Side-chain swaps in a nanobody modelled against a predicted transcriptional regulator

The starting design was a 119-residue nanobody (VHH) that sat against a helical surface of a predicted transcriptional regulator, or possibly one domain of it. All structures and binding changes described here were computed, not observed experimentally.

Target sequence: MSSRKIKNVDLFNDALISERRKQTILTSALLENLANIIIARALCVKESVELLRQESDKIQNQINQ

Starting nanobody sequence: QVKLQESGGGLVQPGGSLRLSCASSVPLDSSIVLGWYRQAPGKQRELVAGIFPSGRTIYADSVKGRFTISRDDAKNTVFLQMNSLTTEDTAVYYCNALIIRGYSGDDYWGQGTQVTVSS

Co-folded model of the target and the binder:
């Protein structure tokens, strides 16, 4: 395999790893923010469940954007 | 737009310590996740440590217990304290800022600082 073909495959894989890394970090940050909201507002179980479901709906709304 | 400048790299013997700094041109706020990455010759860039706005930290298994990431938002600076260094830690170390924008984000990278661990 030529050096250019190997480099192009490596660049493509690096882009996929970078996007996966970014999405992983963004997801973790979202979960931390939700946990902080639950604590800061002293949400009960029912309120916490509603918050989580609202956030899930917001994420699903990104599918077509 | 966002500029990151690393400093503190250099040559150190095995078992030694270094402290890396990364200065940000913009205020560090609740929308920014900061991290240190490293790339050794012939290897892919890998996460070393990250710190979230909440103060929660994450570490690669290979550095856990030896490295400590911290942020000083008043100084717009993130740090990496590296203890008990080995030759396997030799790499260029990069600072990263991921600015959260809703459900997406923008990455910014520093130019890197060389860390060389050699006897």
């Amino acid at each position: 395999m030529s050096s250019r073909k190997i480099k192009n495959v490596d660049l493509f894989n690096d882009a996929l790893i970078s996007e996966r890394r970014k999405q992983t970090i963004l997801t973790s940050a979202l979960l931390e923010n939700l946990a902080n909201i639950i604590i800061a507002r002293a949400l009960c179980v029912k309120e916490s469940v509603e918050l989580l479901r609202q956030e899930s709906d917001k994420i699903q709304n990104q599918i077509n954007q | 737009q966002v500029k990151l400048q690393e400093s503190g790299g250099g040559l150190v013997q095995p078992g030694g310590s270094l402290r890396l700094s990364c200065a940000s041109s913009v205020p560090l706020d609740s929308s920014i996740v900061l991290g240190w990455y490293r790339q050794a010759p012939g290897k892919q860039r890998e996460l070393v440590a990250g710190i979230f706005p909440s103060g929660r930290t994450i570490y690669a298994d290979s550095v856990k217990g030896r490295f400590t990431i911290s942020r000083d938002d008043a100084k717009n600076t993130v740090f990496l304290q590296m203890n008990s260094l080995t030759t396997e830690d030799t790499a260029v170390y990069y600072c990263n800022a991921l600015i959260i924008r809703g459900y997406s984000g923008d990455d910014y990278w520093g130019q890197g600082t060389q860390v060389t661990v050699s006897s």

Numbering is sequential along each chain, and residues belong to the binder unless assigned to the target. In CDR3, Leu98 lay against target Lys22, Ile25 and Leu26, and Ile100 against target Leu26. Tyr103 rested on target Leu30, Lys58, Ile59 and Gln62 and hydrogen-bonded to target Glu55. The Gly105 backbone hydrogen-bonded to target Lys22. Target Arg21 formed a salt bridge with Asp107 and a hydrogen bond with framework Tyr37. In CDR2, Phe52 covered target Ser28 and Ala29, while target Glu32 met Ser54 through a hydrogen bond and Arg56 through a salt bridge. Val33 in CDR1 touched target Ile25. Each candidate was built from and compared with the current lead, initially this design.

1. p.Leu98Ser with p.Asp107Phe: a far worse predicted binder. The candidate could not be placed reliably on the target. Serine offers little of the nonpolar surface that Leu98 had presented to target Ile25 and Leu26, and phenylalanine cannot form a salt bridge with target Arg21. Either loss may have been responsible.

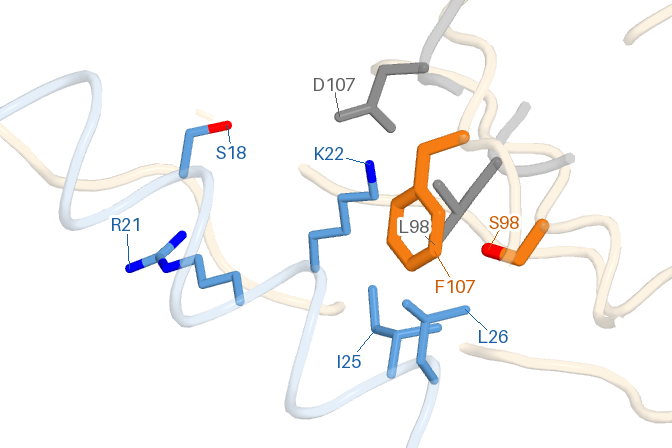
Close-up of p.Leu98Ser and p.Asp107Phe with target Arg21, Lys22, Ile25 and Leu26, showing old side chains in gray, new ones in orange and target residues in blue. Each close-up shows one of several predicted models, with close polar atoms joined by dashes; the text counts only contacts that most of the models share.

2. With p.Leu98Tyr, p.Ile100Phe and p.Tyr103Lys in place, the binder was expected to bind far worse. No dependable binding orientation emerged. The larger rings may have crowded target Leu26, while lysine replaced the broad contact of Tyr103 with a positive charge near target Lys58. These effects were not separated.

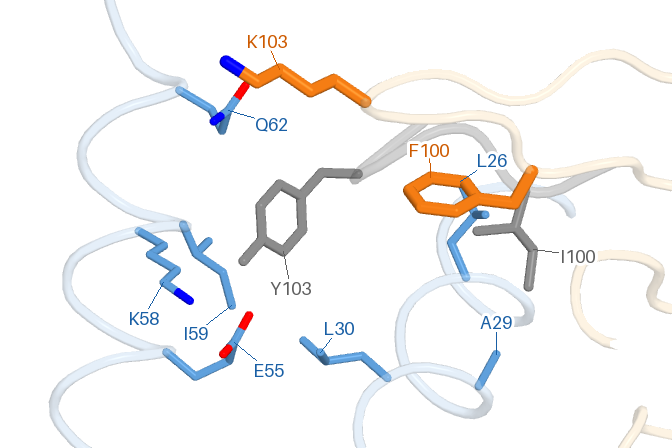
Close-up of p.Ile100Phe and p.Tyr103Lys overlaid on the lead's pose, with target Leu26, Leu30, Glu55 and Lys58.

3. The pair p.Arg56Gly and p.Ser104Thr was a predicted loss for binding, and the arrangement of the complex was uncertain. Ser104 had only grazed target Leu26, so removal of the Arg56 salt bridge to target Glu32 seemed the likelier cause.

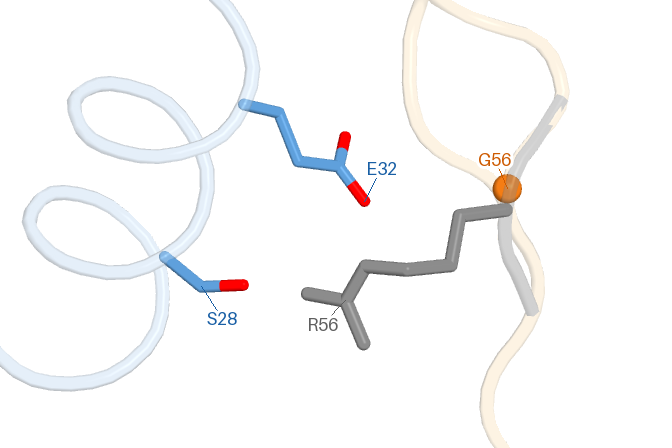
Close-up of p.Arg56Gly with target Ser28 and Glu32.

4. p.Ile58Phe in the binder: predicted to be far better than the current lead. Neither side chain at this CDR2 position touched the target consistently, and Ser54 lost its hydrogen bond to target Glu32, so the contacts did not explain the gain. An indirect effect on the loop was possible. The swap was carried forward.

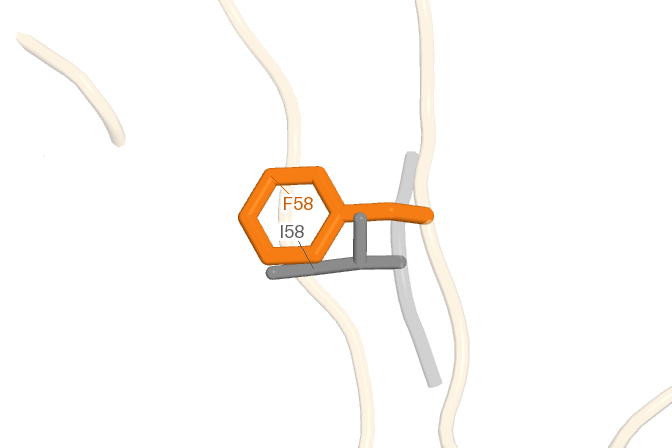
Close-up of p.Ile58Phe, with no target residue near enough to be drawn.

5. The p.Arg56Gln, p.Ser104Ala mutant was expected to bind less tightly than the current lead. Gln56 still lay against target Glu32 but, being neutral, made no salt bridge. Ala104 brushed target Leu26 as serine had, again pointing to the missing charge as the probable cause.

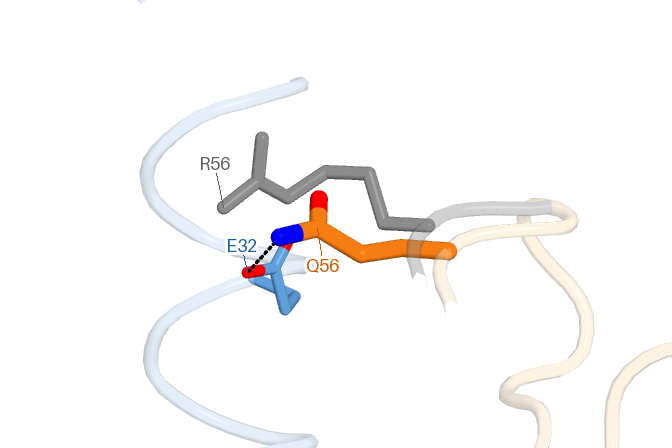
Close-up of p.Arg56Gln with target Glu32.

6. p.Asp29Asn, p.Ile32Thr and p.Phe58Ile: a much weaker predicted binder. None of these positions held a steady target contact before or after, but Phe52 lost the packing against target Glu32 that it had in the lead. Undoing the favorable swap at 58 probably contributed, although the CDR1 swaps could not be excluded.

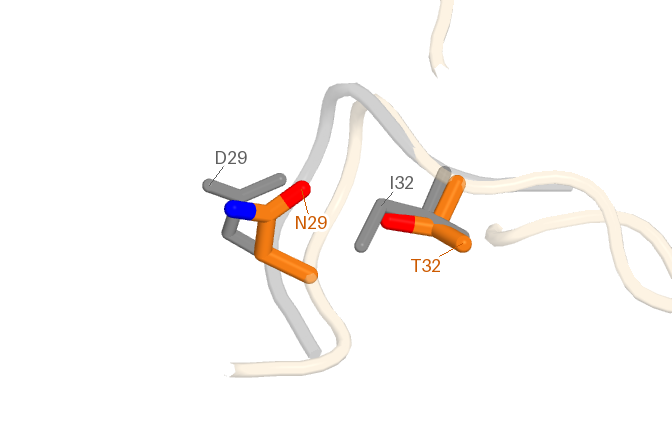
Close-up of p.Asp29Asn and p.Ile32Thr, with no target residue in drawing range.

7. With p.Ser104Asp and p.Asp107Glu in place, the binder was modelled to bind better. Asp104 traded a glancing contact with target Leu26 for a salt bridge to target Lys22 and a hydrogen bond to target Gln23. The longer Glu107 kept the bridge to target Arg21 and also lay against target Lys22. These additions apparently outweighed the nearness of Asp104 to the like-charged target Glu19 and the loss of Ile100 packing on target Leu26. Both swaps were carried forward, their separate contributions unknown.

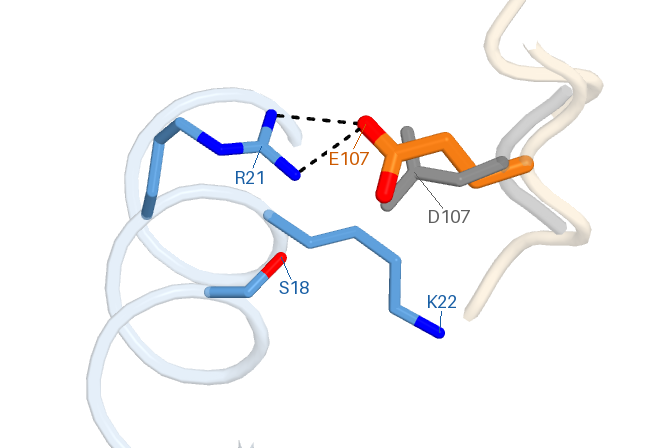
Close-up of p.Asp107Glu with target Ser18, Arg21 and Lys22.

8. p.Gly105Arg was a large predicted loss for binding, leaving no well-defined complex. Gly105 had hydrogen-bonded to target Lys22 through its backbone. That close approach may leave no room for a long side chain, particularly a positive one beside a lysine.

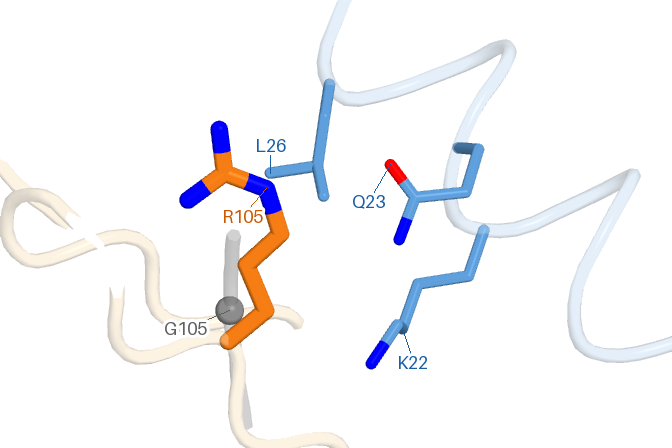
Close-up of p.Gly105Arg overlaid on the lead's pose, with target Lys22, Gln23 and Leu26.

9. p.Asp29Asn in the binder: predicted to be about on par with the current lead. Neither residue engaged the target steadily, and the swap was not kept. This suggested that the loss in candidate 6 had come from its other swaps.

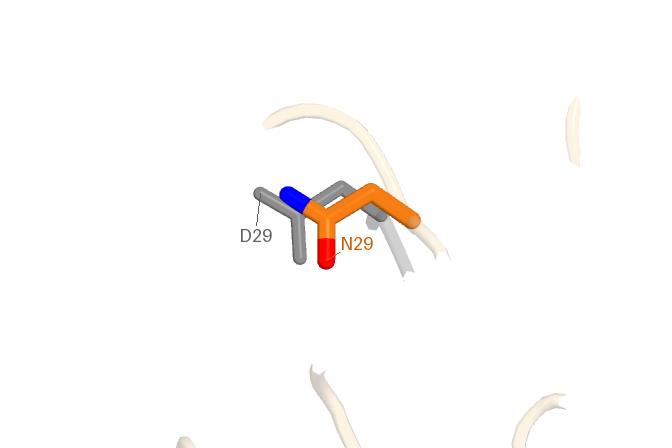
Close-up of p.Asp29Asn, with no target residue close enough to show.

10. The p.Phe52Leu, p.Tyr103Asn, p.Gly105Trp mutant was expected to bind far less tightly than the current lead. Its placement was unreliable. It lacked the rings that had covered target Ser28 and Ala29 and the patch around target Leu30 and Ile59, and it added bulk where the backbone had met target Lys22. Any of these could have been damaging.

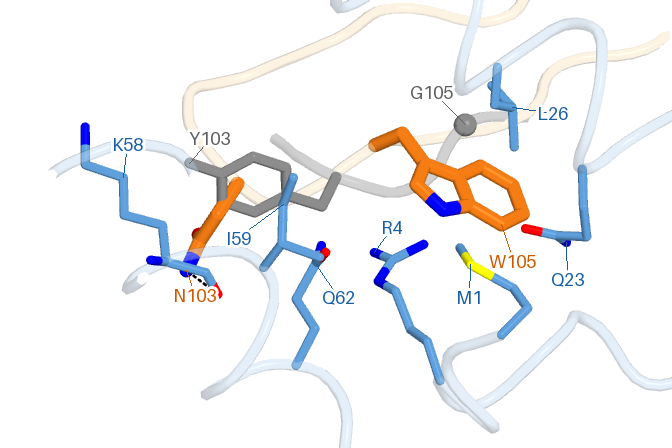
Close-up of p.Tyr103Asn and p.Gly105Trp with target Gln23, Leu26, Lys58, Ile59 and Gln62.

11. p.Phe52Trp, p.Ser54Thr and p.Leu98Asn: a far poorer predicted binder. Trp52 kept the phenylalanine's contacts, Thr54 settled against target Asn36, and Ile100 regained target Leu26. Polar Asn98, however, held only target Ile25, losing target Lys22 and Leu26. Tyr37 also lost its hydrogen bond to target Arg21, and Tyr103 its packing on target Leu30. The swap at 98 was a plausible but unisolated cause.

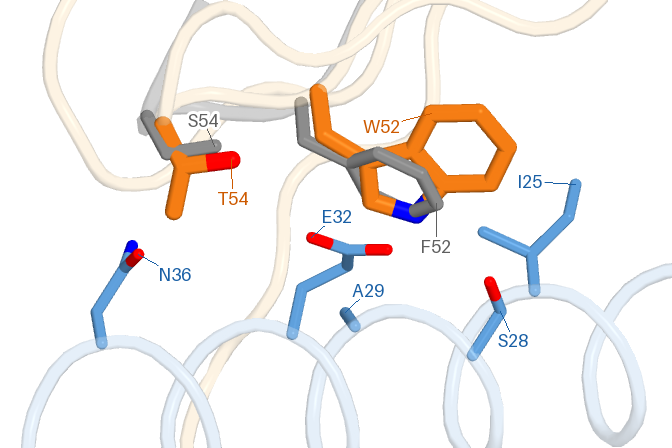
Close-up of p.Phe52Trp and p.Ser54Thr with target Ser28, Ala29, Glu32 and Asn36.

12. With p.Ser31Asn, p.Ser54Gly and p.Ile99Val in place, the binder was predicted to bind better. Positions 31 (CDR1) and 99 (CDR3) had no steady target contact in either form. Ser54 had skimmed target Glu32 and Asn36, and Gly54 skimmed only the latter. The contacts did not account for the gain, and all three swaps were carried forward together.

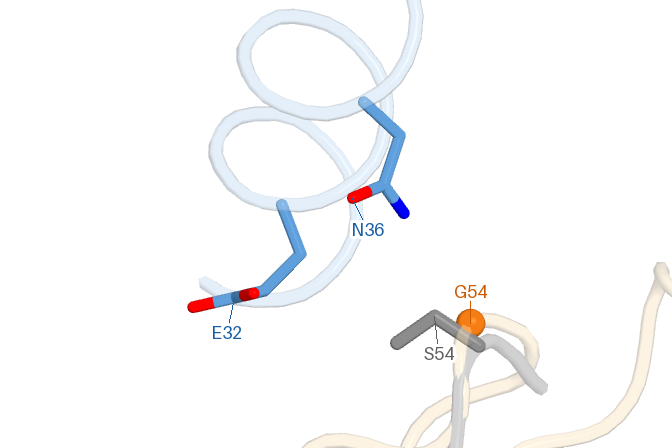
Close-up of p.Ser54Gly with target Glu32 and Asn36.

13. p.Arg56Phe was a large computed loss for binding. The ring still lay against target Glu32, and Ile100 recovered its packing on target Leu26, but the salt bridge was gone. Together with candidates 3 and 5, this suggested that the acidic site needed a charged partner and that packing alone was insufficient.

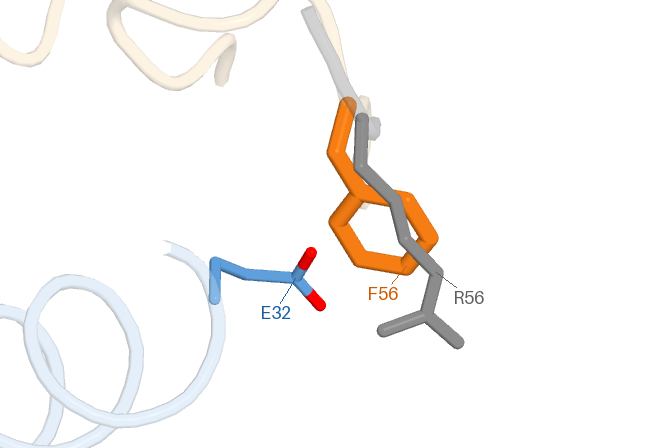
Close-up of p.Arg56Phe with target Glu32.

14. p.Phe52Thr, p.Tyr103Phe and p.Asp104Gly in the binder: predicted to be far poorer than the current lead. No trustworthy pose was found. The swaps removed, respectively, the ring over target Ser28 and Ala29, the hydroxyl suited to bonding with target Glu55, and the carboxylate paired with target Lys22. Their individual costs were unresolved.

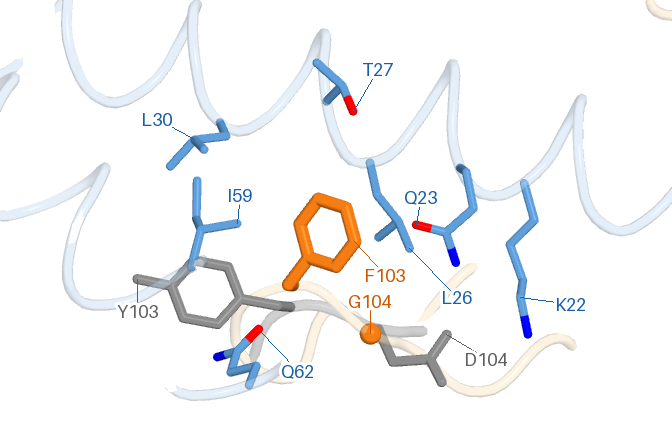
Close-up of p.Tyr103Phe and p.Asp104Gly with target Lys22, Gln23, Leu30 and Ile59.

15. The p.Val33Tyr, p.Arg56Lys, p.Leu98Asn mutant was expected to bind much more weakly than the current lead. Its position on the target was unresolved. Val33 and Leu98 had both rested on target Ile25, which a bulky tyrosine and a polar asparagine may have fitted poorly. Whether lysine could replace Arg56 therefore remained open.

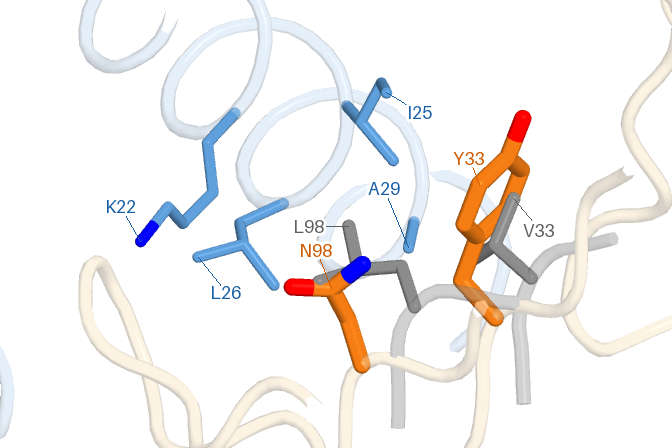
Close-up of p.Val33Tyr and p.Leu98Asn with target Lys22, Ile25, Leu26 and Ala29.

16. p.Phe52Val: a far worse predicted binder. Valine retained target Glu32 but no longer covered target Ser28 and Ala29, small residues that probably need a large partner to reach them. Ile100 gained packing on target Leu26, but Asp104 lost its hydrogen bond to target Gln23 and Glu107 its packing on target Lys22.

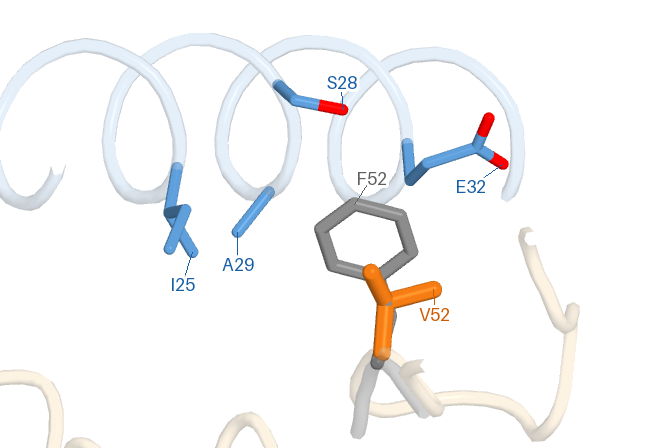
Close-up of p.Phe52Val with target Ser28, Ala29 and Glu32.

17. With p.Glu107Ser in place, the binder was expected to bind worse. The short, neutral serine made no salt bridge to target Arg21 and only grazed target Lys22. Tyr37 also lost its hydrogen bond to target Arg21, suggesting that the acid had helped hold that arginine in position.

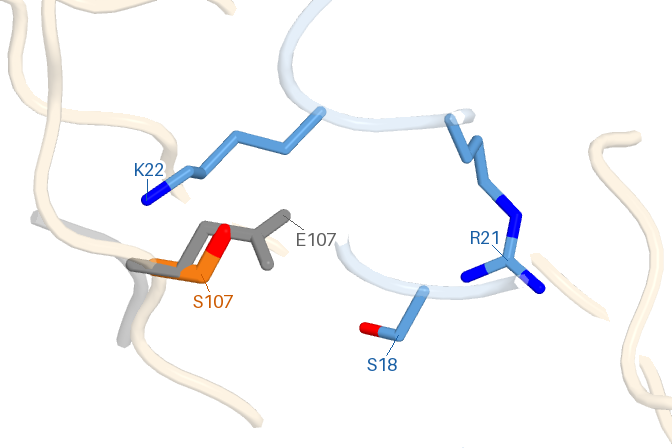
Close-up of p.Glu107Ser with target Ser18, Arg21 and Lys22.

18. The pair p.Ile100Val and p.Glu107Ser was a large predicted loss for binding. The salt bridge and hydrogen bond to target Arg21 disappeared again, and Asp104 lost its bond to target Gln23. Val100 packed against target Leu26, which Ile100 had only brushed, yet comparison with candidate 17 suggested that it added to the cost.

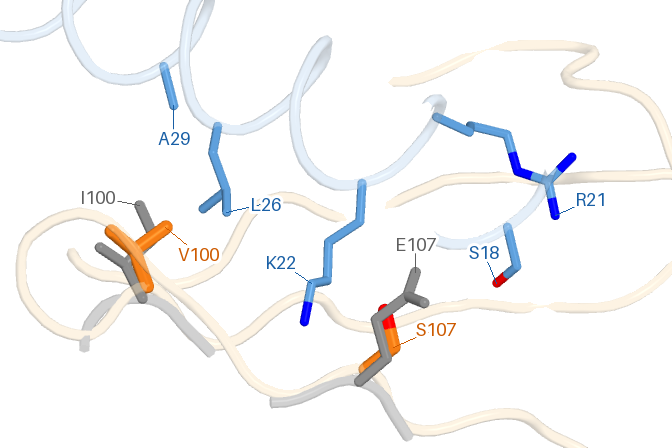
Close-up of p.Ile100Val and p.Glu107Ser with target Arg21, Lys22, Leu26 and Ala29.

19. p.Leu98Glu with p.Gly105Arg in the binder: predicted to be far poorer than the current lead. No convincing complex formed in the model. A charge at 98 would be expected to suit target Ile25 and Leu26 badly, but p.Gly105Arg alone had already caused a large loss, so the glutamate could not be judged.

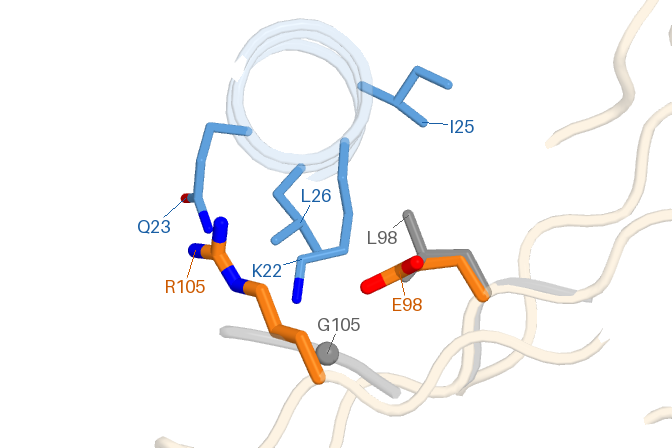
Close-up of p.Leu98Glu and p.Gly105Arg overlaid on the lead's pose, with target Lys22, Ile25 and Leu26.

The best design overall was candidate 12, carrying p.Ser31Asn, p.Ser54Gly, p.Ile58Phe, p.Ile99Val, p.Ser104Asp and p.Asp107Glu. It was predicted to bind far better than the start, with a confidently modelled interface.

Final nanobody sequence: QVKLQESGGGLVQPGGSLRLSCASSVPLDSNIVLGWYRQAPGKQRELVAGIFPGGRTFYADSVKGRFTISRDDAKNTVFLQMNSLTTEDTAVYYCNALVIRGYDGDEYWGQGTQVTVSS

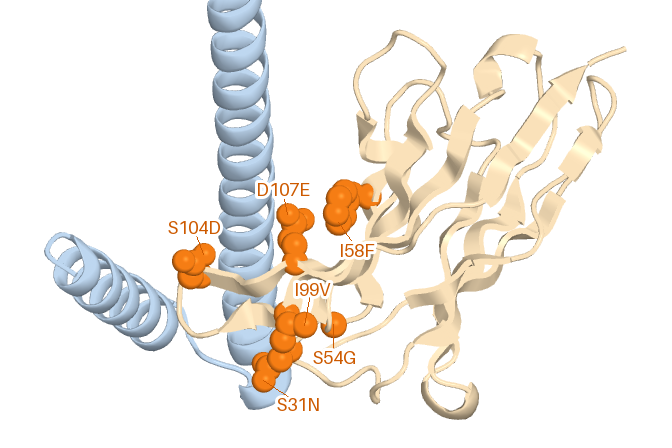
The whole final complex, with the target pale blue, the binder pale orange and side chains that differ from the start as orange spheres.

The predictions favored nonpolar packing flanked by complementary charges. Single swaps supported a large ring at 52 over target Ser28 and Ala29, arginine at 56 against target Glu32, glycine at 105 beside target Lys22, and an acid at 107 for target Arg21, which Tyr37 also engaged. Phe58 was strongly favored despite lacking a steady contact. Evidence from combined swaps, and thus less certain, favored Val33 and Leu98 on target Ile25, Tyr103 across target Leu30, Glu55 and Ile59, and Asp104 facing target Lys22 and Gln23. The predictions argued against shrinking residue 52, neutralizing 56 or 107, and placing bulk at 105, and more tentatively against polar or oversized side chains at 98.